Edits to a minibinder against an insect BTB domain

Target sequence: MAQRSHQYFSLRWNNYQNTMTSVFQQLREDLSFVDVTLSCEHGSLKAHKVVLSACSSYFQKLLLENPCKHPTIILPGDIIFTDLKTIIDFVYRGEIDVTESELQVSQLMSSL

Starting binder sequence: GERRKEAAEFLADLIVTAFRRMARAAKESGSPEALRKLERAMRYAEKIYFRITDDPRQRREVVRQLREILREAKSQ

The predicted pose of the binder on its target:
């Protein structure tokens, strides 16, 4: 589609997604603007409603039904805190420590 | 019960959304190493999710979505 009716300019922030991800990660590490707490039996962590809502339509619906400035979401007690933390770190950092996966692959190869 | 299933839905949304973003970055990088790291991370995330829920429908749906994401990241 090579349609040119008017000349226009667009401006682009190079690395916009990476920059915004870094900002949200830093804000969470500093506990700046955090407005939701996720809690399970052995720990809790703070996060941003807008980040979690952007990632989960279920969470967005929950917030719309329960408009609270600083809700605490209590997760079932047998959810492991380190699993929760890993998932949230994944959302904010866009990476995951694959050490467990590498060990699993090594153990599988050994058992063959 | 019902609270476990709701928590599992929430956490599945988080996992799938994070992997969509990482898969786009891996595909744009053109790096086979990035795709291998993505696949390893997906297997780890599946293990985490399987600890969160025993519901076979929830398990199958997350796996289905992650496999779709990986296929698209590997496509030309």
């Amino acid at each position: 589609m090579a349609q040119r009716s008017h000349q226009y300019f667009s401006l682009r922030w190079n690395n916009y997604q990476n920059t915004m991800t870094s900002v949200f990660q830093q804000l969470r590490e500093d506990l700046s603007f955090v407005d939701v707490t996720l809690s399970c039996e052995h720990g809790s962590l703070k996060a941003h409603k807008v980040v979690l809502s952007a990632c989960s339509s279920y969470f967005q619906k929950l917030l719309l039904e329960n408009p609270c400035k600083h809700p605490t979401i209590i997760l079932p007690g047998d959810i492991i805190f380190t699993d929760l933390k890993t998932i949230i770190d994944f959302v904010y950092r866009g990476e995951i420590d694959v050490t467990e996966s590498e060990l699993q692959v090594s153990q599988l190869m050994s058992s063959l | 019960g019902e609270r476990r299933k709701e928590a599992a839905e929430f956490l599945a949304d988080l996992i799938v959304t994070a992997f969509r973003r990482m898969a786009r970055a891996a595909k744009e990088s053109g790096s086979p190493e990035a795709l291998r790291k993505l696949e390893r991370a997906m297997r780890y995330a599946e293990k985490i999710y399987f600890r969160i829920t025993d519901d076979p429908r929830q398990r199958r749906e997350v796996v289905r979505q992650l496999r779709e994401i990986l296929r698209e990241a590997k496509s030309q």

The target is a BTB domain-containing protein from Endopterygota, and the sequence may cover just one domain of it. The binder has 76 residues. All structures and binding changes here are predictions from a computational model, not experimental observations.

The site is a largely hydrophobic surface that includes target Leu52, Tyr58, Phe59, Ile87, Phe90 and Val91, bordered by Pro76 and the acidic Asp78 and Asp83. The binder's first helix lies along it, and the second helix reaches target Asp83, Thr86, Ile87 and Ile96. Each mutant is made from, and compared with, the best design so far, called the parent. Edited residues always belong to the binder.

The first mutant combines Phe10Leu and Asp13Asn. Phe10 sits against target Leu38, Ser56, Tyr58 and Phe59, while Asp13, also on helix 1, hydrogen-bonds to target Ser56. Predicted binding is reduced, and the parent stays. Leu10 retains only the two aromatic neighbors, and Asn13 loses the hydrogen bond. A smaller side chain probably fills the space at position 10 less well, though the two edits cannot be separated.

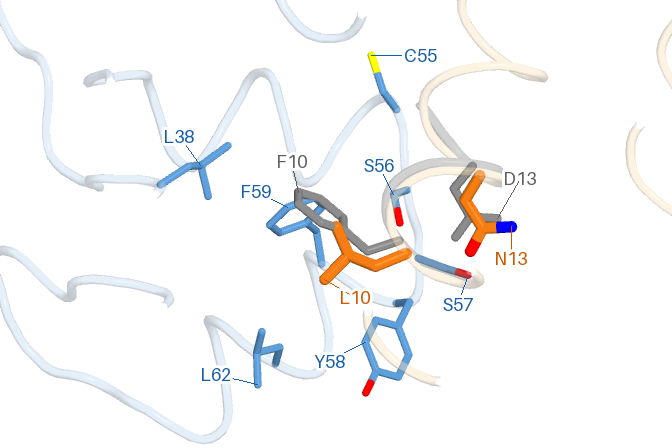
Phe10Leu and Asp13Asn near target Leu38, Ser56, Tyr58 and Phe59, with old side chains in gray, new ones in orange and target residues in blue. In every panel, a dashed line is a polar contact in that particular model; some don't hold up in repeat predictions, and the text doesn't count them.

Phe19Leu changes a helix 1 residue that rests on target Phe90. The edit is predicted to strengthen binding, and this mutant becomes the parent. Leu19 still meets Phe90, and binder Arg40 gains a contact with target Leu103. An aromatic ring seems unnecessary here, and the smaller leucine may let helix 2 settle closer to the target.

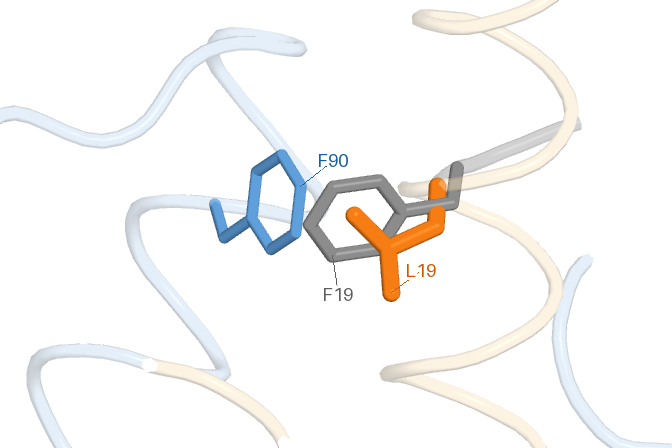
Phe19Leu beside target Phe90.

Asp13Arg is paired with Leu19Ser. Asp13 hydrogen-bonds to target Ser56 and the backbone of Tyr58, and Leu19 contacts target Phe90. Predicted binding is essentially unchanged, so neither edit is kept. Arg13 touches Ser56 without those hydrogen bonds, and Ser19 remains against Phe90. Unless the effects cancel, neither the acid at 13 nor a large hydrophobic residue at 19 is essential.

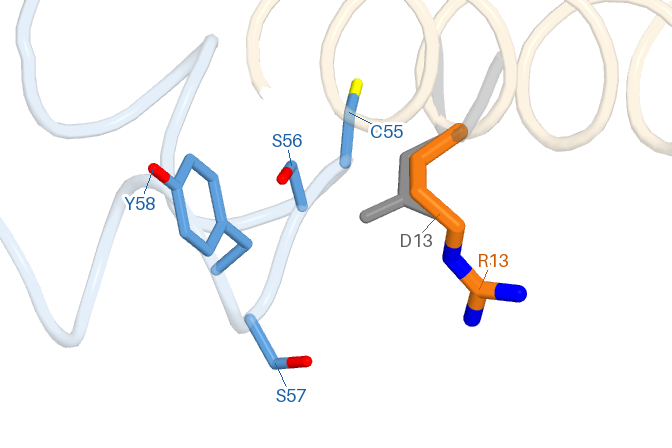
Asp13Arg near target Cys55, Ser56, Ser57 and Tyr58.

Arg51Gln edits the helix 2 residue that forms a salt bridge with target Asp83. The mutant is predicted to bind much more weakly and is dropped. Gln51 only grazes target Asp78 and Asp83, and binder Ile48 loses its hold on target Thr86 and Ile87. The long, positive arginine probably anchors this end of the helix in a way that a shorter, neutral amide cannot.

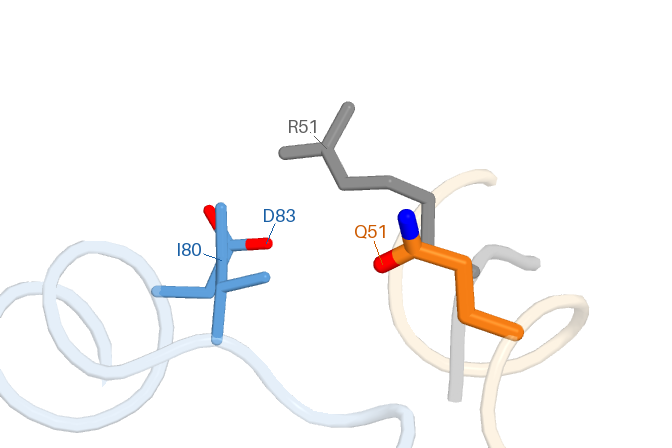
Arg51Gln near target Ile80 and Asp83.

Ala41Phe and Arg43Met both lie on helix 2. Ala41 makes only faint contact with target Ile96, as does Arg43 with target Leu103 and Ser106. The calculation strongly disfavors the pair, and the parent stays. Phe41 reaches target Phe90 and Ile96, and Met43 reaches target Met109. These added contacts do not explain the loss; crowding at 41 or removal of the charge at 43 could be responsible.

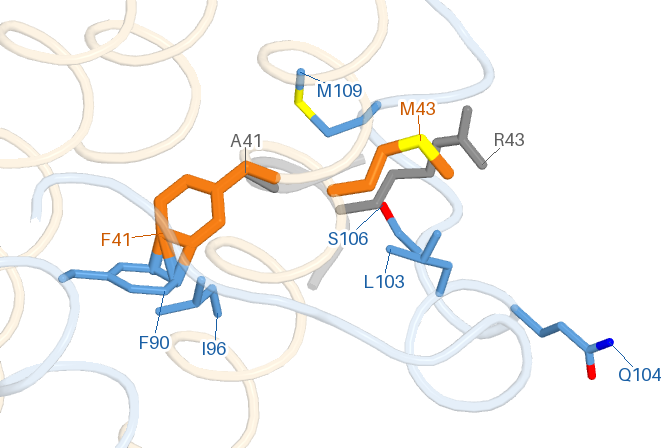
Ala41Phe and Arg43Met with target Phe90, Ile96, Leu103, Ser106 and Met109.

Glu9Ile replaces a helix 1 residue lying against target Tyr58. Predicted binding is reduced, and the edit is set aside. Ile9 still touches Tyr58, and helix 2 even gains contacts around target Glu102 and Leu103, so the contacts offer no clear cause. Position 9 may suit a flexible polar side chain better than a branched hydrophobic one.

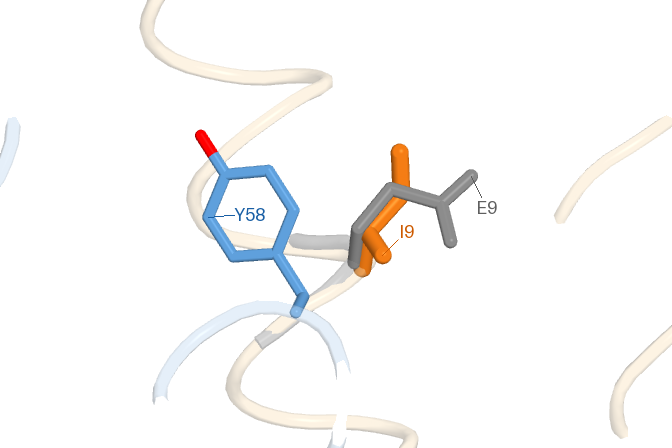
Glu9Ile beside target Tyr58.

The next mutant carries Ile15Tyr and Leu70Phe. Ile15, on helix 1, leans on target Ile87, whereas Leu70, on helix 3, has no lasting contact with the target. Together they are predicted to weaken binding sharply, and both are discarded. Tyr15 spreads across target Ile87, Phe90 and Ile96, but binder Arg4 loses its salt bridge and Leu14 leaves target Ile87. The bulky ring may displace helix 1, although Phe70, still away from the target, could disturb the binder's fold.

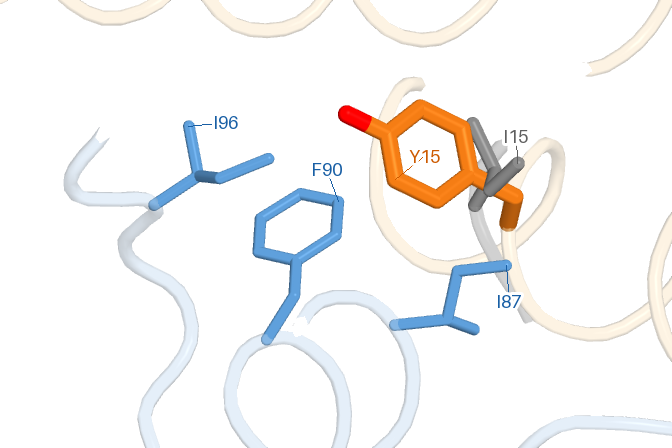
Ile15Tyr among target Ile87, Phe90 and Ile96.

Arg4Gln comes with Phe50Gln. Near the start of helix 1, Arg4 lies against target Pro76 and pairs with target Asp78; Phe50, on helix 2, makes no consistent target contact. Predicted binding is greatly reduced, so the parent stands. Gln4 keeps Pro76 but loses the salt bridge, and Gln50 remains off the interface. The missing charge pair is a plausible cause, but Phe50 may also help to stabilize the binder.

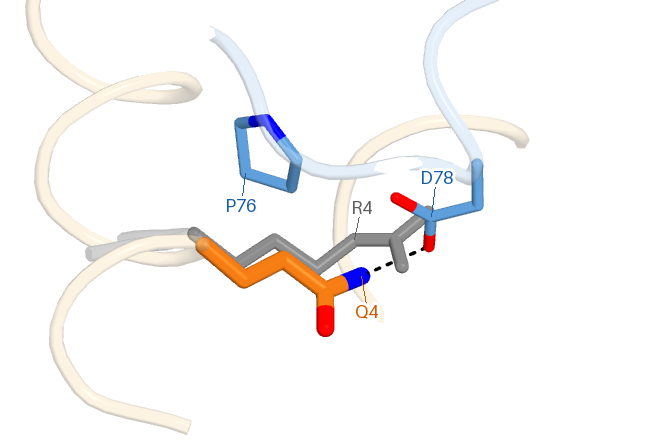
Arg4Gln near target Pro76 and Asp78.

Leu11Ala and Ala41Val shrink one side chain and enlarge another. Leu11, on helix 1, contacts target Ile87, and Ala41 just brushes target Ile96. This mutant is predicted to bind far more weakly and is not kept. Ala11 hardly reaches Ile87, while Val41 meets target Phe90 and Ile96. A gap at position 11 may be costly, but both mutants that enlarge Ala41 fare badly, so crowding there is also possible.

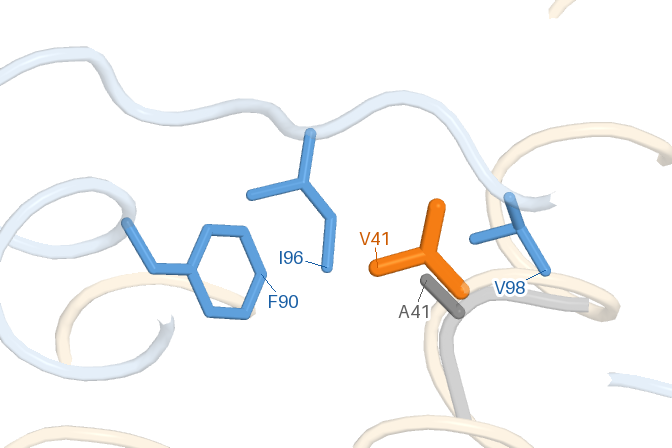
Ala41Val near target Phe90, Ile96 and Val98.

Tyr44Phe removes the hydroxyl from a helix 2 ring that lies against target Ile96, Val98 and Glu102. The calculation disfavors it by a wide margin, and Tyr44 stays. Phe44 keeps Ile96 but shifts toward target Asp83, Thr86 and Ile87, and binder Ile48 loses Thr86. No hydrogen bond is seen to be lost. The more hydrophobic ring may instead tuck inward and disturb its neighbor's packing.

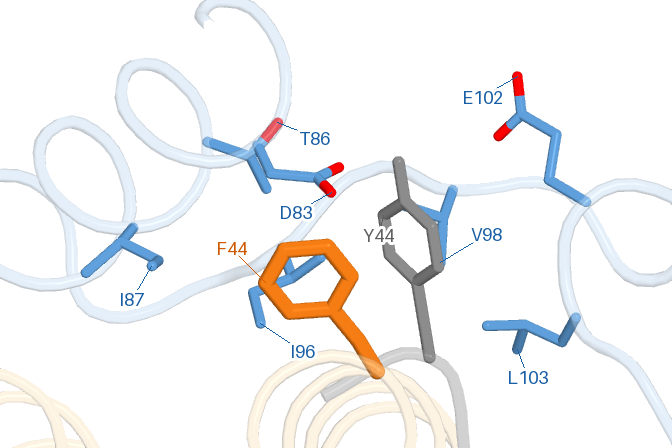
Tyr44Phe with target Asp83, Thr86, Ile87, Ile96, Val98 and Glu102.

Ala18Asp alters a small helix 1 residue facing target Phe90. Predicted binding is severely reduced, and the edit is dropped. The model cannot place this binder with confidence, so there are no new contacts to read. A carboxylate pressed against a hydrophobic surface would probably lack both room and water.

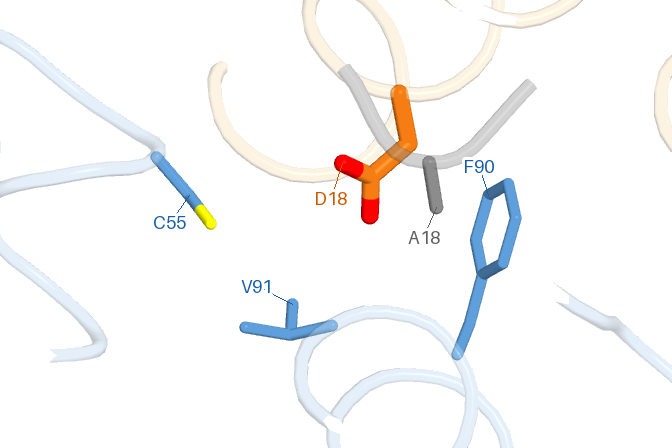
Ala18Asp near target Cys55, Phe90 and Val91.

Glu9Val is combined with Leu14Lys. Glu9 touches target Tyr58, and Leu14, midway along helix 1, nestles among target Cys55, Ile87 and Val91. The pair is predicted to weaken binding greatly, and the parent is retained. Again no reliable bound arrangement emerges. Burying a lysine charge is the likelier problem, but Val9 may contribute, since isoleucine there is disfavored on its own.

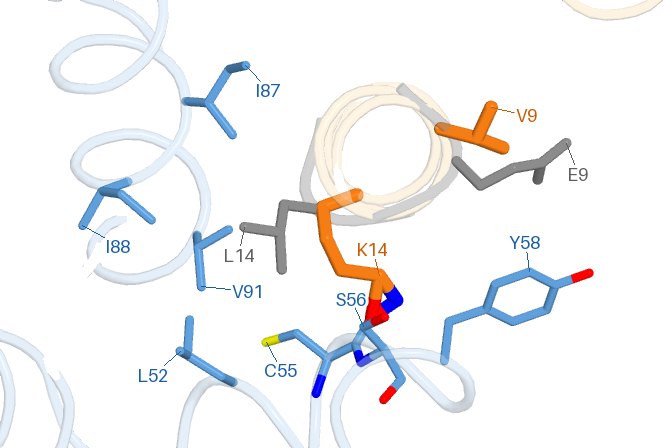
Glu9Val and Leu14Lys with target Leu52, Cys55, Tyr58, Ile87 and Val91.

Ala7Ser and Met22Asn lie toward opposite ends of helix 1, where Ala7 touches target Pro76 and Met22 touches target Phe90. Predicted binding is much reduced, and neither is carried forward. Ser7 nearly loses Pro76. Asn22 keeps Phe90 and adds a hydrogen bond to the backbone of target Gly94, but binder Leu14 and Ile48 lose contacts with target Ile87 and Thr86, respectively. The new bond apparently cannot offset poorer packing elsewhere.

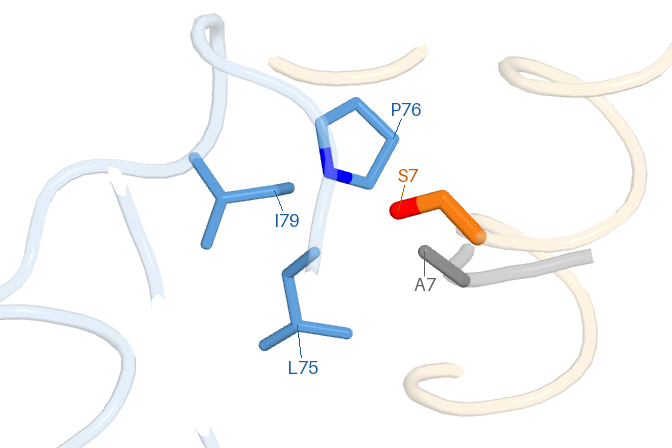
Ala7Ser near target Leu75, Pro76 and Ile79.

Ala7Ser is then made alone, changing only the methyl group that faces target Pro76. This mutant is predicted to bind more weakly, though by less than the double, and Ala7 stays. Ser7 holds the Pro76 contact this time. Its hydroxyl probably suits the nonpolar neighbor poorly, and serine is less favorable in a helix. The comparison suggests that Asn22 adds a penalty of its own.

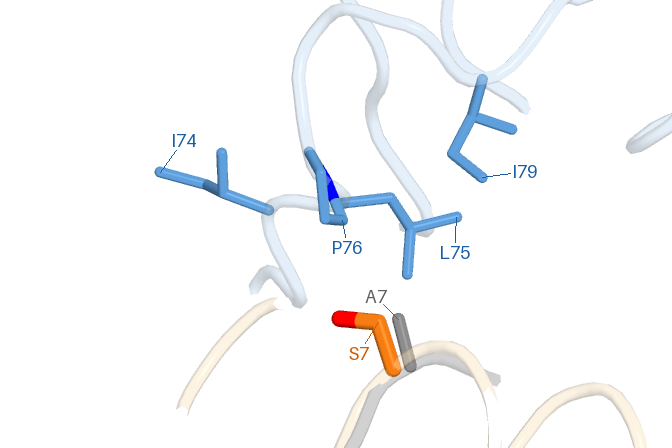
Ala7Ser with target Ile74, Leu75, Pro76 and Ile79.

Glu6Val changes another helix 1 neighbor of target Tyr58. It is strongly disfavored by the calculation and is left out. Val6 still contacts Tyr58, so the contacts do not account for the size of the loss. As at position 9, a side chain branched close to the backbone may suit the helix and this edge of the site less well than glutamate.

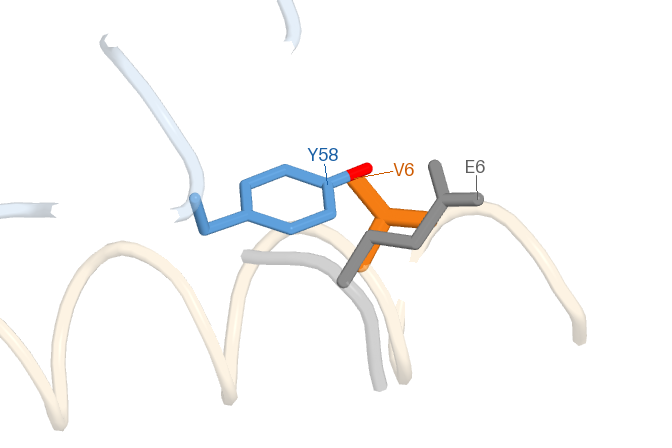
Glu6Val beside target Tyr58.

Met22Gln is paired with Ala45Met. Met22 rests on target Phe90, and Ala45, on helix 2, has no regular contact with the target. Predicted binding is improved, and this mutant becomes the parent. Gln22 lies against target Glu95 and hydrogen-bonds to the backbone of target Ile96, while Met45 takes over the contact with Phe90. Binder Lys37 and Arg40 also form salt bridges with target Asp97. The edits may complement each other, one covering the ring while the other, longer than asparagine, reaches further along the loop, but neither is tested alone.

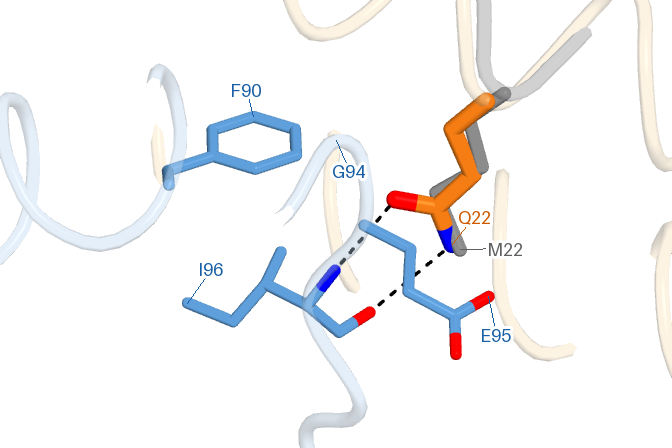
Met22Gln with target Phe90, Gly94, Glu95 and Ile96.

Ala25Lys and Tyr44Leu are made on this new parent. Ala25, on helix 1, has no stable target contact, while Tyr44 now lies against target Ile96, Val98, Leu103 and Ser106. Predicted binding is about the same, so the parent stays. Lys25 skims target Arg93, Gly94 and Glu95, and Leu44 only lightly meets target Thr86 and Ile96. The contrast with Tyr44Phe suggests that tyrosine is not strictly required, although the different parent or Lys25 could be compensating.

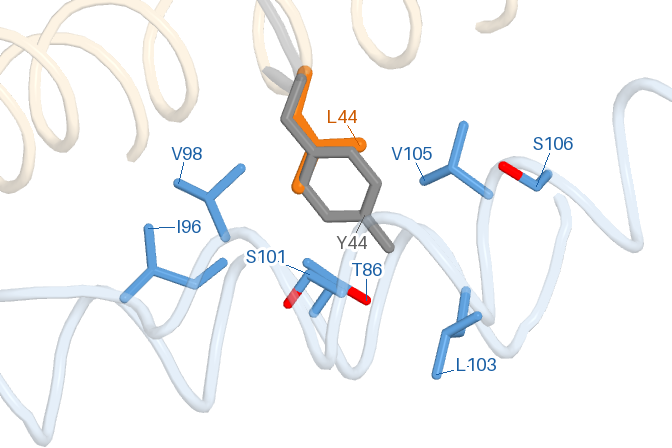
Tyr44Leu near target Thr86, Ile96, Val98, Leu103 and Ser106.

Asp13Glu lengthens the acid that hydrogen-bonds to target Ser56. The edit leaves predicted binding effectively unchanged and is not adopted. Glu13 keeps that bond and adds others to target Ser57 and the backbone of Ser57 and Tyr58. Such bonds may do little more than replace bonds to water, which would also fit the apparent tolerance of arginine here.

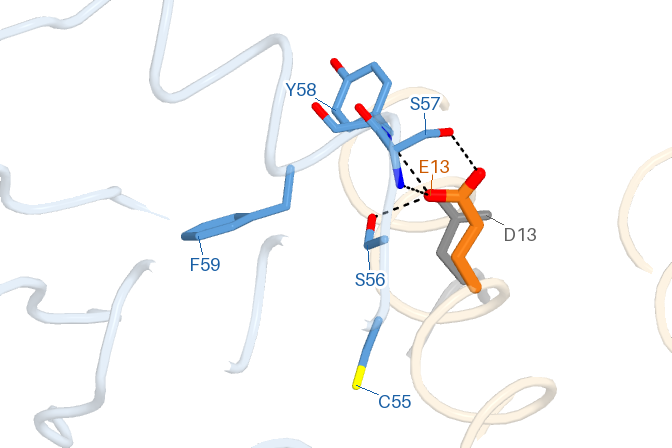
Asp13Glu with target Ser56, Ser57 and Tyr58.

Thr17Ala trims a helix 1 residue that touches target Cys55 and hydrogen-bonds to its backbone. The calculation is roughly neutral toward it, and Thr17 stays. Ala17 keeps the contact without the hydrogen bond. That bond may be worth little, or alanine's preference for helices may make up for it.

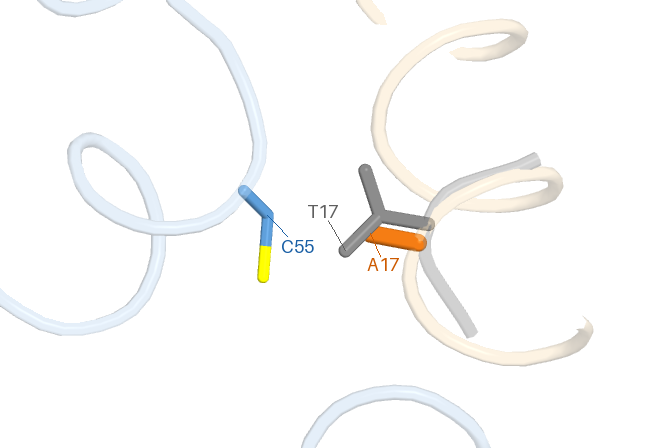
Thr17Ala beside target Cys55.

The best design carries Phe19Leu, Met22Gln and Ala45Met. It is predicted to bind much more tightly than the starting binder, and its interface is modelled with confidence.

Final binder sequence: GERRKEAAEFLADLIVTALRRQARAAKESGSPEALRKLERAMRYMEKIYFRITDDPRQRREVVRQLREILREAKSQ

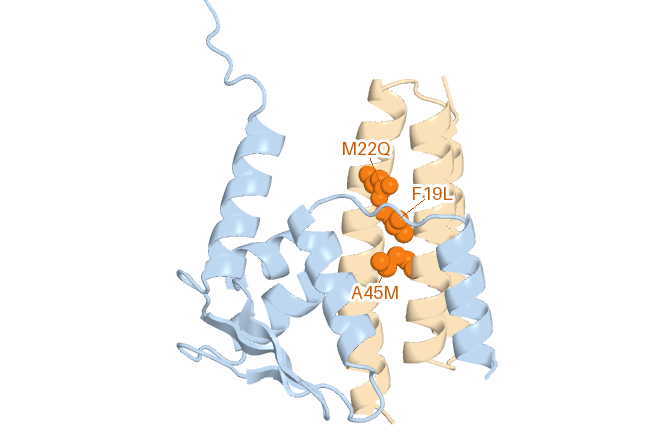
The final complex, with the target in pale blue, the binder in pale orange and the side chains that differ from the start as orange spheres.

For this target, the predictions favor a nonpolar face on helix 1, with binder Phe10, Leu11, Leu14 and Ile15 covering the surface from target Tyr58 and Phe59 to Ile87 and Val91. The evidence for those positions comes from paired edits. Single edits support alanine at 7, against target Pro76, and warn against an acid in place of Ala18. Around target Phe90, the calculation prefers leucine to phenylalanine at 19, and favors Met45 together with a Gln22 that bonds to the target backbone.

At the borders, the predictions favor positive side chains facing the target's acids: most clearly Arg51 against Asp83, and probably Arg4 against Asp78, with Lys37 and Arg40 meeting Asp97 in the final model. Positions 13 and 17 appear tolerant, and extra hydrogen bonds at 13 bring no predicted gain. The calculation argues against charges in the hydrophobic center, branched hydrophobic replacements for Glu6 or Glu9, phenylalanine at 44 and, less certainly, larger side chains at 15 or 41.